Q: The target is restriction endonuclease subunit S from Mycoplasmopsis felis, possibly just one domain of it: MKKVLVPRVRFKGFDEVWEQDNIGEVFELTRGEVLSQRKIRNKKMGEYIYPVFSSQTLNNGLLGFYNNFLFKNSITWTTDGANAGTVLYRDGLFYATNVCGVMLQKTSIKPSSYFAHEINVKVKRHVIKAGNPKLMINVLREVLINFSKNKLLSFPVKEKNKRFRP

The starting nanobody is: DVQLQASGGGSVQAGGSLRLSCVASQNILNIQNMGWYRQVPGSQRERVALINSRITDYAGSVEGRFTISRDNAKNSIYLQMNNLKPEDSAVYYCRAIKNGDYWGQGTQVTVSS

Predicted complex (target, then binder):
Amino acid sequence: MKKVLVPRVRFKGFDEVWEQDNIGEVFELTRGEVLSQRKIRNKKMGEYIYPVFSSQTLNNGLLGFYNNFLFKNSITWTTDGANAGTVLYRDGLFYATNVCGVMLQKTSIKPSSYFAHEINVKVKRHVIKAGNPKLMINVLREVLINFSKNKLLSFPVKEKNKRFRP
Amino acid sequence: DVQLQASGGGSVQAGGSLRLSCVASQNILNIQNMGWYRQVPGSQRERVALINSRITDYAGSVEGRFTISRDNAKNSIYLQMNNLKPEDSAVYYCRAIKNGDYWGQGTQVTVSS
Repeated sequence: MKKVLVPRVRFKGFDEVWEQDNIGEVFELTRGEVLSQRKIRNKKMGEYIYPVFSSQTLNNGLLGFYNNFLFKNSITWTTDGANAGTVLYRDGLFYATNVCGVMLQKTSIKPSSYFAHEINVKVKRHVIKAGNPKLMINVLREVLINFSKNKLLSFPVKEKNKRFRP
Repeated sequence: DVQLQASGGGSVQAGGSLRLSCVASQNILNIQNMGWYRQVPGSQRERVALINSRITDYAGSVEGRFTISRDNAKNSIYLQMNNLKPEDSAVYYCRAIKNGDYWGQGTQVTVSS
């Protein structure tokens, strides 16, 4: 943790401490595995119940279903293509292809829709637009995110720089 | 190609414990995913617990009571079942995924009130 932030707004009977760090210090950044389209089903059937995410953004990134999974409760991002830098939280067990980035829990801070939204907004300016659009992993890992040790809120909180008094 | 032998079932009173074992015919380090499923006659098999090299996952009805684990030296996975309830009564099957989808025979668990 590099910096402690104190939010401008306080809830009754609740003290909130905000911290800031690089994505790469909070989450483990990895990728999925190669998967042939022929092994994927277009709807759930039998043991084919795990959503597959790849580089597409249509249908919230759902490519289809597979009978295996790689990850659970994690953030995905699209690395290349017209919609590179699309960041979404995936609840439950899922498979991701090798062109789909995945942010895994690495600290006590859990991946969530809150963090996915914050990261999605922040990374757009870092997508390289020359040729095939691309979000470089070395750039992504240095993007700063804010988090609270108290997780009572499910909504995004506007961050304001405010030093802790003593 | 992969053969699975499940064992450890039996009868216990509610609140009791059992430990299921599943032995694979191959080195389980070469198996992508393994898990336990259960089935009551007339119903579809339901997922109980899953394990791969990275994660474990549990059905909500067993979370906190059941623990899946691996012993690579014995090519085995286990299901430790604590605080058993009558609704846990079923045939328990182990499953492995390695290019194909493989199921063990099953072992009966019966929990009496």

A: Every structure and binding outcome here comes from computation, not from experiment.

Q: Numbering each chain sequentially, what does D57L+I97Q do to the starting nanobody?

A: Predicted affinity rises. In CDR2, Asp57 forms a salt bridge with the target's Lys72; leucine gives that up, stays against Leu93 and reaches Phe69, a hydrophobic pair that plausibly suits it. In CDR3, Gln97 rests on the target's Asn68 as isoleucine does, and its amide adds a hydrogen bond to the Asn67 backbone. Either replacement could be responsible, and this candidate becomes the reference.

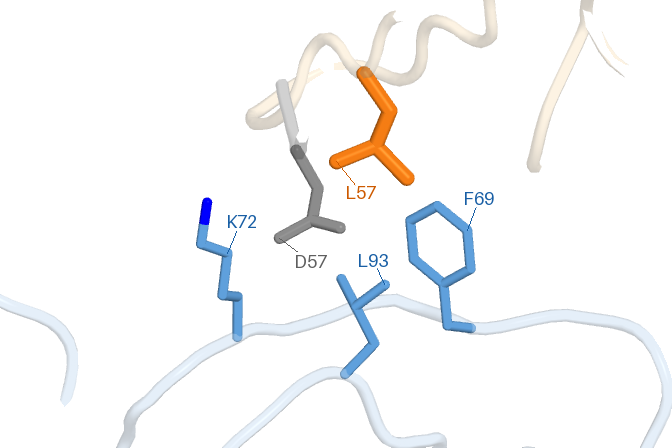
D57L is shown near the target's Phe69, Lys72 and Leu93, with the old side chain gray, the new one orange and target residues blue. In every panel, a dashed line is a polar contact in that particular model; only those that persist from model to model count as bonds in the text.

Q: What about I55L+D101G on that reference?

A: The candidate is predicted to bind far worse, with no reliable placement on the target. In the reference, Ile55 in CDR2 lies against the target's Phe69, Phe71 and Lys72, while Asp101 in CDR3 hydrogen-bonds to Asn67. Glycine cannot make that side-chain bond and leucine branches differently, but the contacts don't explain so large a drop.

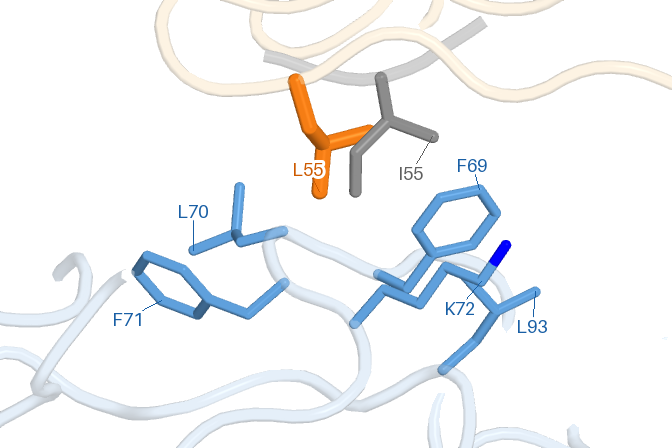
I55L is shown beside the target's Phe69, Phe71 and Lys72.

Q: How does N33V+N52F fare?

A: Predicted affinity falls steeply, and the binding arrangement becomes uncertain. Asn33 in CDR1 hydrogen-bonds to the target's Asn68 and the Phe69 backbone, which valine's side chain cannot do. Asn52 in CDR2 only grazes the target's Phe69 and Leu70, though there may be too little room there for a ring.

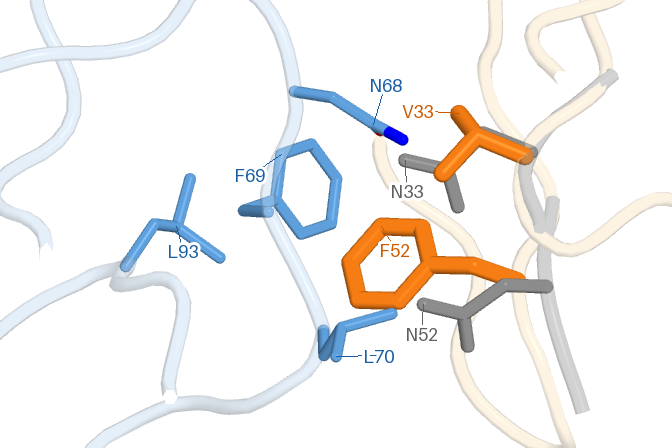
N33V+N52F is overlaid on the reference pose near the target's Asn68, Phe69 and Leu70.

Q: And L50W+L57Q?

A: This pair is predicted to be deleterious. In CDR2, Trp50 keeps leucine's contact with the target's Phe69 and adds a hydrogen bond to Asn68. Gln57 bonds to the target's Tyr50 but leaves Leu93. Meanwhile, the binder's Gln32, Gln97 and Asp101 lose hydrogen bonds to the target's Asn67 and Asn68 loop, so the new bonds may come at the expense of existing ones.

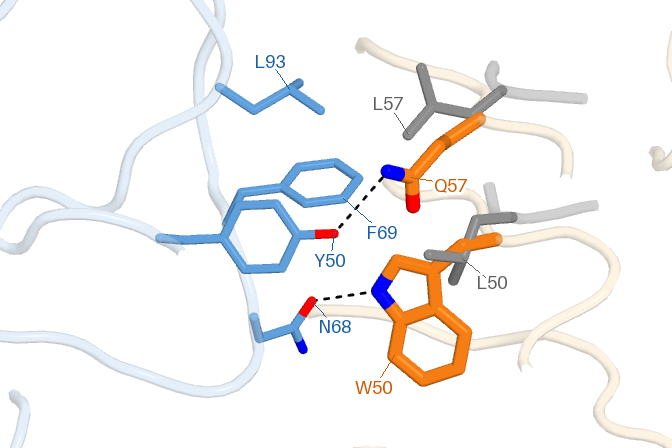
L50W+L57Q is shown with the target's Tyr50, Asn68, Phe69 and Leu93.

Q: What happens with N33W+N99Y?

A: Predicted affinity is much lower, and no dependable complex emerges. Asn99 in CDR3 hardly reaches the target's Lys39, whereas Asn33 sits directly against Asn68 and Phe69. Tryptophan may be too bulky for that spot, although the tyrosine's effect cannot be separated out.

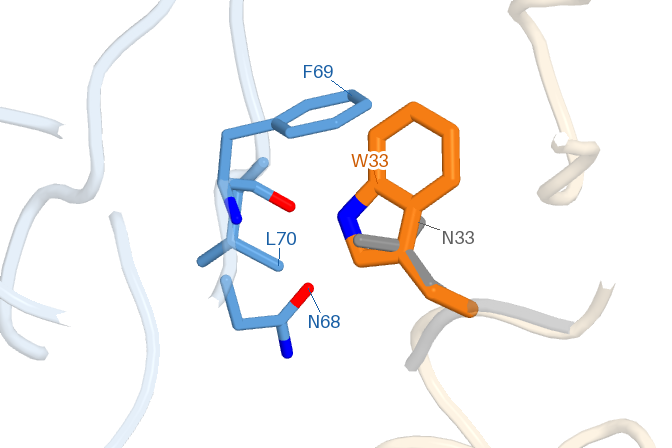
N33W is overlaid on the reference pose beside the target's Asn68, Phe69 and Leu70.

Q: What does G100K+D101W do in CDR3?

A: It is predicted to be strongly deleterious. Gly100 skims the target's Lys39, and lysine finds no lasting partner. Trp101 gives up aspartate's hydrogen bond to the target's Asn67 and merely brushes that residue and Glu47. The larger side chains appear to add little, while the binder's Gln32 and Arg47 also lose hydrogen bonds.

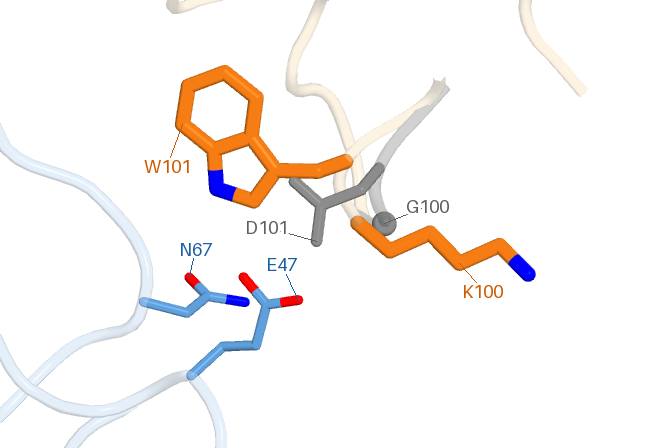
G100K+D101W is shown near the target's Glu47 and Asn67, with the old binder overlaid on the new pose.

Q: How about N33F+I55L+L57D?

A: This candidate is predicted to bind better and becomes the reference. Phe33 gives up asparagine's hydrogen bonds but lays its ring against the target's Asn68 and Phe69. Leu55 keeps isoleucine's partners and adds the target's Leu93. Asp57, now restored, stays against the target's Phe69 and Leu93 and hydrogen-bonds to Tyr50. The binder's Asn52 also gains a bond to the target's Phe69 backbone. Better hydrophobic fit with polar anchors alongside is a plausible reason, but no single replacement can take the credit.

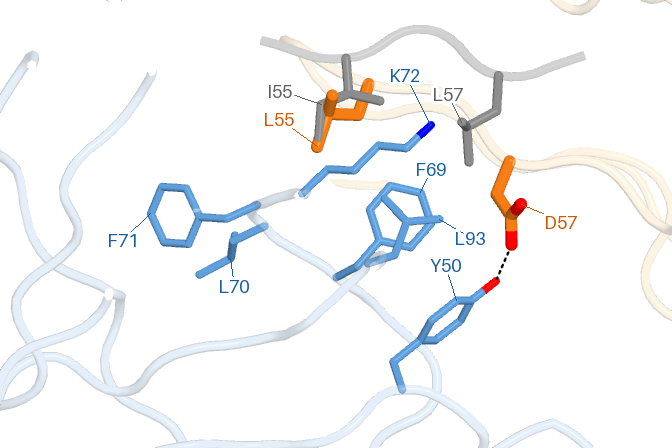
I55L and L57D are shown among the target's Tyr50, Phe69, Phe71, Lys72 and Leu93.

Q: From there, what is the effect of F33Y+D57V?

A: Predicted affinity falls sharply. Tyr33 keeps the ring's contacts and even adds a hydrogen bond to the target's Phe69 backbone. Val57 still touches Phe69 and Leu93 but loses the bond to the target's Tyr50, from which the binder's Leu50 also separates. That loss may contribute, or the added hydroxyl may be costly to bury.

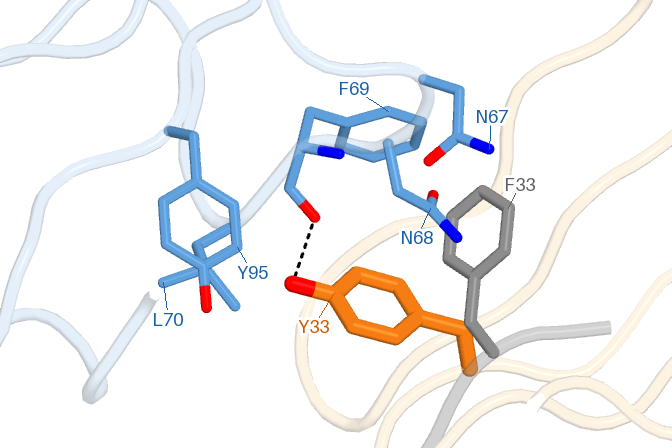
F33Y is shown with the target's Asn68, Phe69 and Leu70.

Q: And L50E+R54Y, both in CDR2?

A: The candidate is predicted to bind worse. Glu50 turns leucine's contact with the target's Tyr50 into a hydrogen bond and stays on Phe69. Tyr54 replaces a loosely engaged arginine, bonding to the target's Glu33 and resting on Leu70 and Phe71. However, the binder's Asp57 leaves the target's Tyr50 and Phe69 for a salt bridge with Lys72. Placing a carboxylate against Phe69 may cost more than the new contacts return.

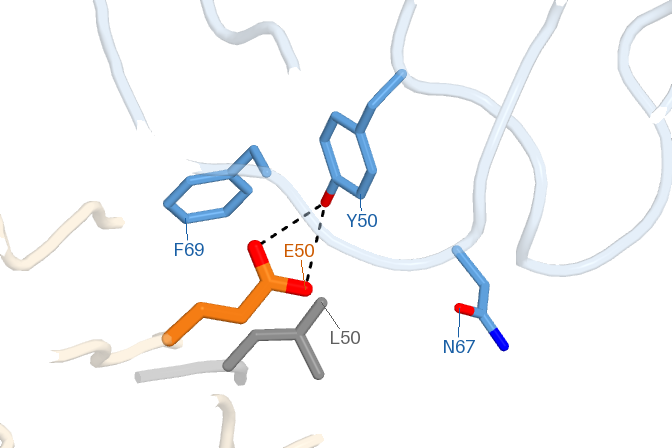
L50E is shown beside the target's Tyr50, Asn67 and Phe69.

Q: What comes of R95Y+N99D?

A: It is predicted to be neutral, and the reference stays. At the base of CDR3, Arg95 only grazes the target's Asn67 and Asn68, and tyrosine likewise just skims Asn67. Asp99 loses a faint contact with the target's Lys39. Neither position seems to contribute much in this arrangement.

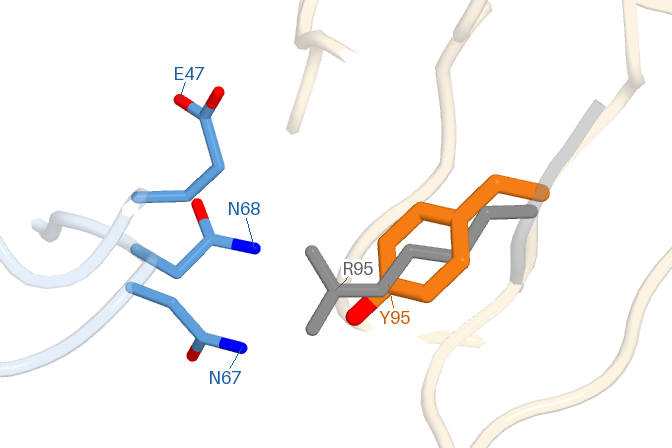
R95Y is shown near the target's Glu47, Asn67 and Asn68.

Q: How does L50R+D57E compare?

A: Its predicted affinity is far lower. Arg50 keeps leucine's partners, adding a salt bridge with the target's Glu47 and a hydrogen bond to the Asn67 backbone. Glu57 retains all of aspartate's contacts. These changes don't explain the result, though burying long, charged side chains beside aromatic rings could carry a penalty.

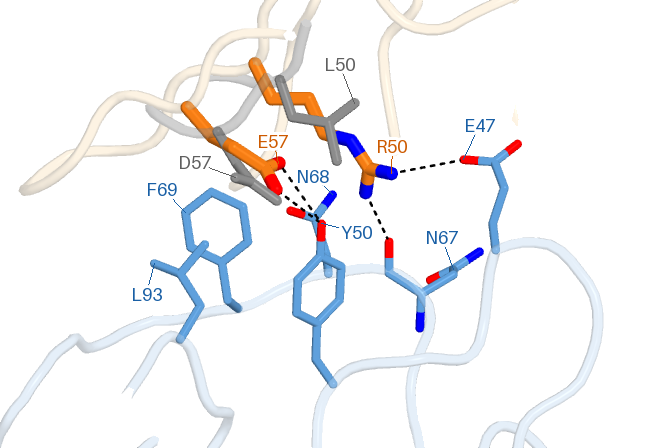
L50R+D57E is shown with the target's Glu47, Tyr50, Asn67, Phe69 and Leu93.

Q: What about L55F+D57R?

A: The pair is predicted to be highly deleterious. The binder shifts, and Phe55 lands on the target's Glu33 and Leu70, away from leucine's site among Phe69, Phe71, Lys72 and Leu93. Arg57 trades aspartate's contacts for a bond to the target's Leu70 backbone, and Asn52 loses its bond to the Phe69 backbone. The ring may be too large, or the arginine poorly suited to a site near the target's Lys72.

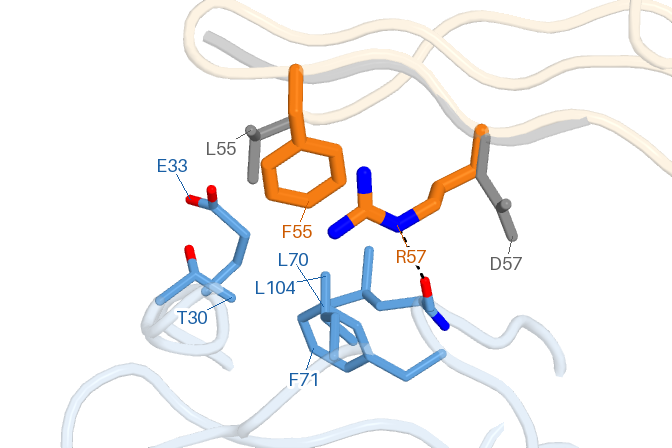
L55F+D57R is shown near the target's Glu33, Leu70 and Phe71, with the old binder overlaid on the new pose.

Q: And F33L+N52R+D57Y?

A: Predicted affinity falls a long way, leaving no trustworthy pose. The replacements remove the binder's ring against the target's Asn68 and Phe69, the amide bonded to the Phe69 backbone, and the carboxylate bonded to Tyr50. Any of these losses could matter, as could the added bulk at positions 52 and 57.

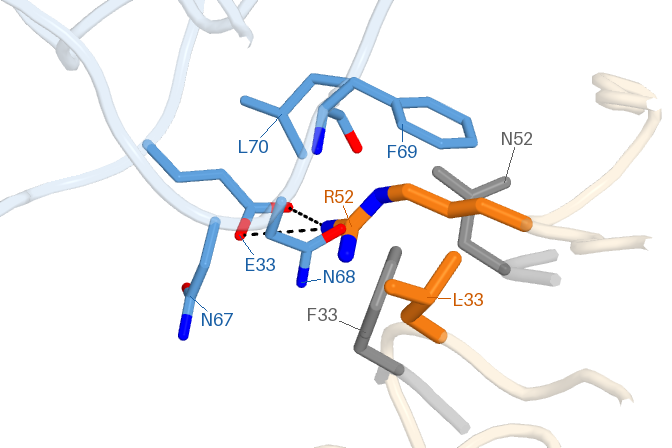
F33L and N52R are shown around the target's Asn68, Phe69 and Leu70.

Q: What does Q97V+D101G do?

A: It is predicted to be beneficial, making this the new reference. Val97 gives up glutamine's hydrogen bond to the target's Asn68 and sits against Glu47. Asp101 has no stable partner by now, and glycine just brushes Glu47. The binder shifts: its Gln32 backbone bonds to the target's Asn68 and its Phe33 reaches Tyr50, while its Leu50 and Asp57 lose their contact and bond with that tyrosine. Smaller side chains, and one less negative charge near Glu47, may allow a better fit.

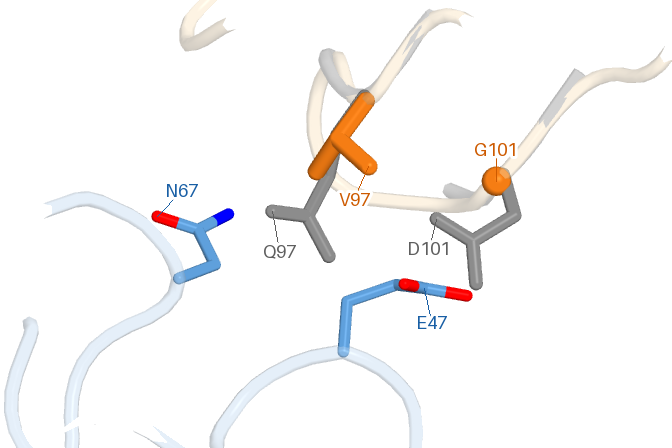
Q97V+D101G is shown near the target's Glu47 and Asn67, with the old binder overlaid on the new pose.

Q: How does N52F+G101H fare against that?

A: It is predicted to bind much worse, with no clear docking position. Asn52 now hydrogen-bonds to both the target's Asn68 and the Phe69 backbone, and phenylalanine's side chain can do neither. Histidine also restores bulk near the target's Glu47, so the cause may be shared.

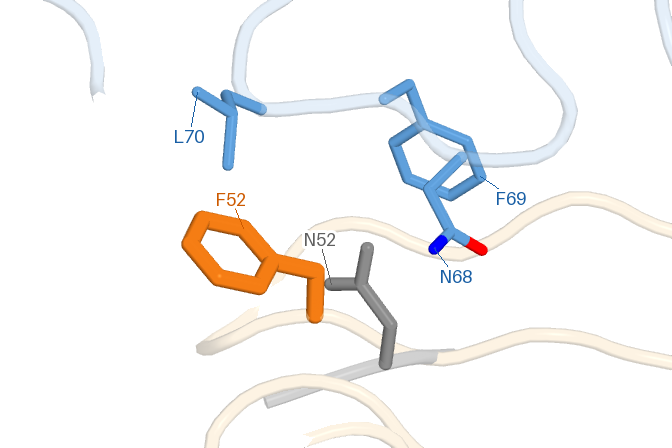
N52F is shown beside the target's Asn68, Phe69 and Leu70.

Q: What about N52I+V97K?

A: Predicted affinity is far lower, and the complex is poorly defined. Isoleucine is nearer asparagine's size but lacks the amide that bonds to the target's Asn68 and Phe69. Lys97 could in principle pair with the target's Glu47, where valine rests, but there is no sign that it compensates.

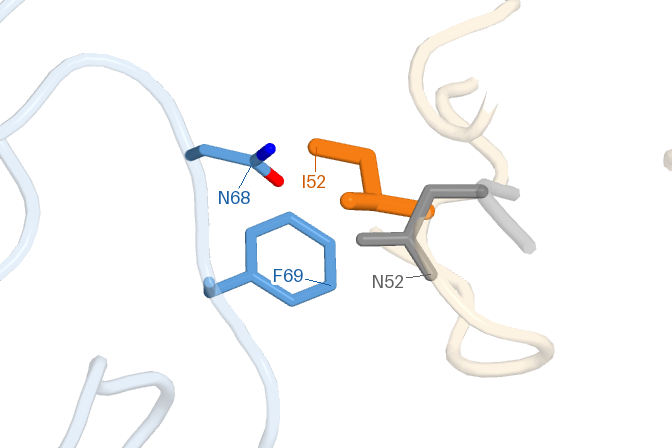
N52I is shown next to the target's Asn68 and Phe69.

Q: And N52R+L55K+R95L?

A: The combination is predicted to be severely deleterious, with no convincing pose. Arginine can donate hydrogen bonds but is probably too long to mimic Asn52. Lys55 puts a charge where leucine meets the target's Phe69 and Phe71, and Leu95 removes the salt bridge that Arg95 makes with the target's Glu47 in this reference.

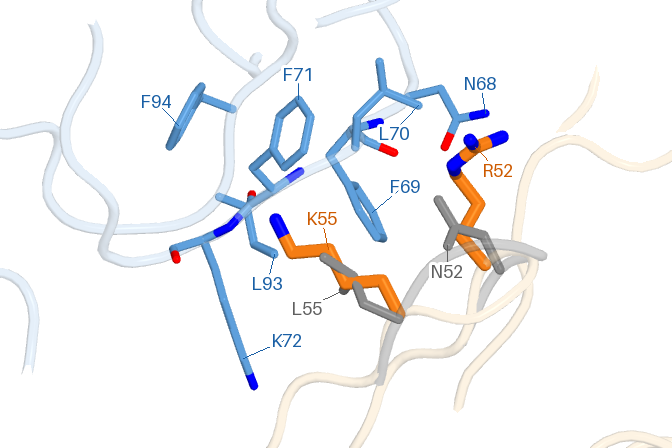
N52R and L55K are overlaid on the reference pose near the target's Asn68, Phe69, Phe71 and Lys72.

Q: Which design is best overall?

A: The reference carrying N33F+I55L+I97V+D101G relative to the start, with position 57 back to aspartate. It is predicted to bind far better than the starting nanobody, through a confidently modelled interface. It includes I55L and D101G, which together lower predicted affinity in an earlier background, so context matters.

Its sequence is: DVQLQASGGGSVQAGGSLRLSCVASQNILNIQFMGWYRQVPGSQRERVALINSRLTDYAGSVEGRFTISRDNAKNSIYLQMNNLKPEDSAVYYCRAVKNGGYWGQGTQVTVSS

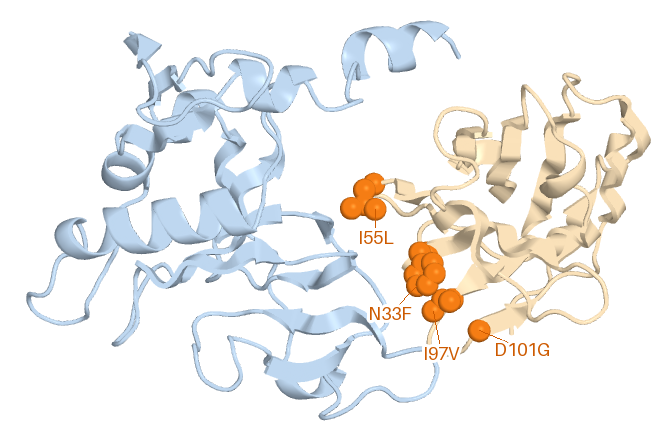
The final complex is shown with the target pale blue, the binder pale orange and side chains that differ from the start as orange spheres.

Q: What does this target want from a binder?

A: The predictions favor hydrophobic cover around the target's Phe69: the binder's Phe33, which also meets Tyr50, along with Leu50 and Leu55, the latter reaching Phe71.

Beside that core, they favor compact polar anchors. The binder's Asn52 bonds to the target's Asn68 and the Phe69 backbone, and every candidate replacing it loses a reliable pose. The backbones of the binder's Gln32 and Thr56 bond to the target's Asn68 and Lys72, respectively. At the edges, the binder's Asp57 pairs with the target's Lys72, Arg54 with Glu33, and Arg95 with Glu47, although leucine at 57 and tyrosine at 95 are tolerated in earlier backgrounds. Near the target's Glu47, small uncharged residues such as Val97 and Gly101 are favored.

The predictions disfavor charged or much bulkier side chains at binder positions 50 and 55, replacing Asn52, and large residues at 57 or 101. Since every candidate combines replacements, these preferences are inferences, and extra hydrogen bonds or salt bridges alone do not ensure higher predicted affinity.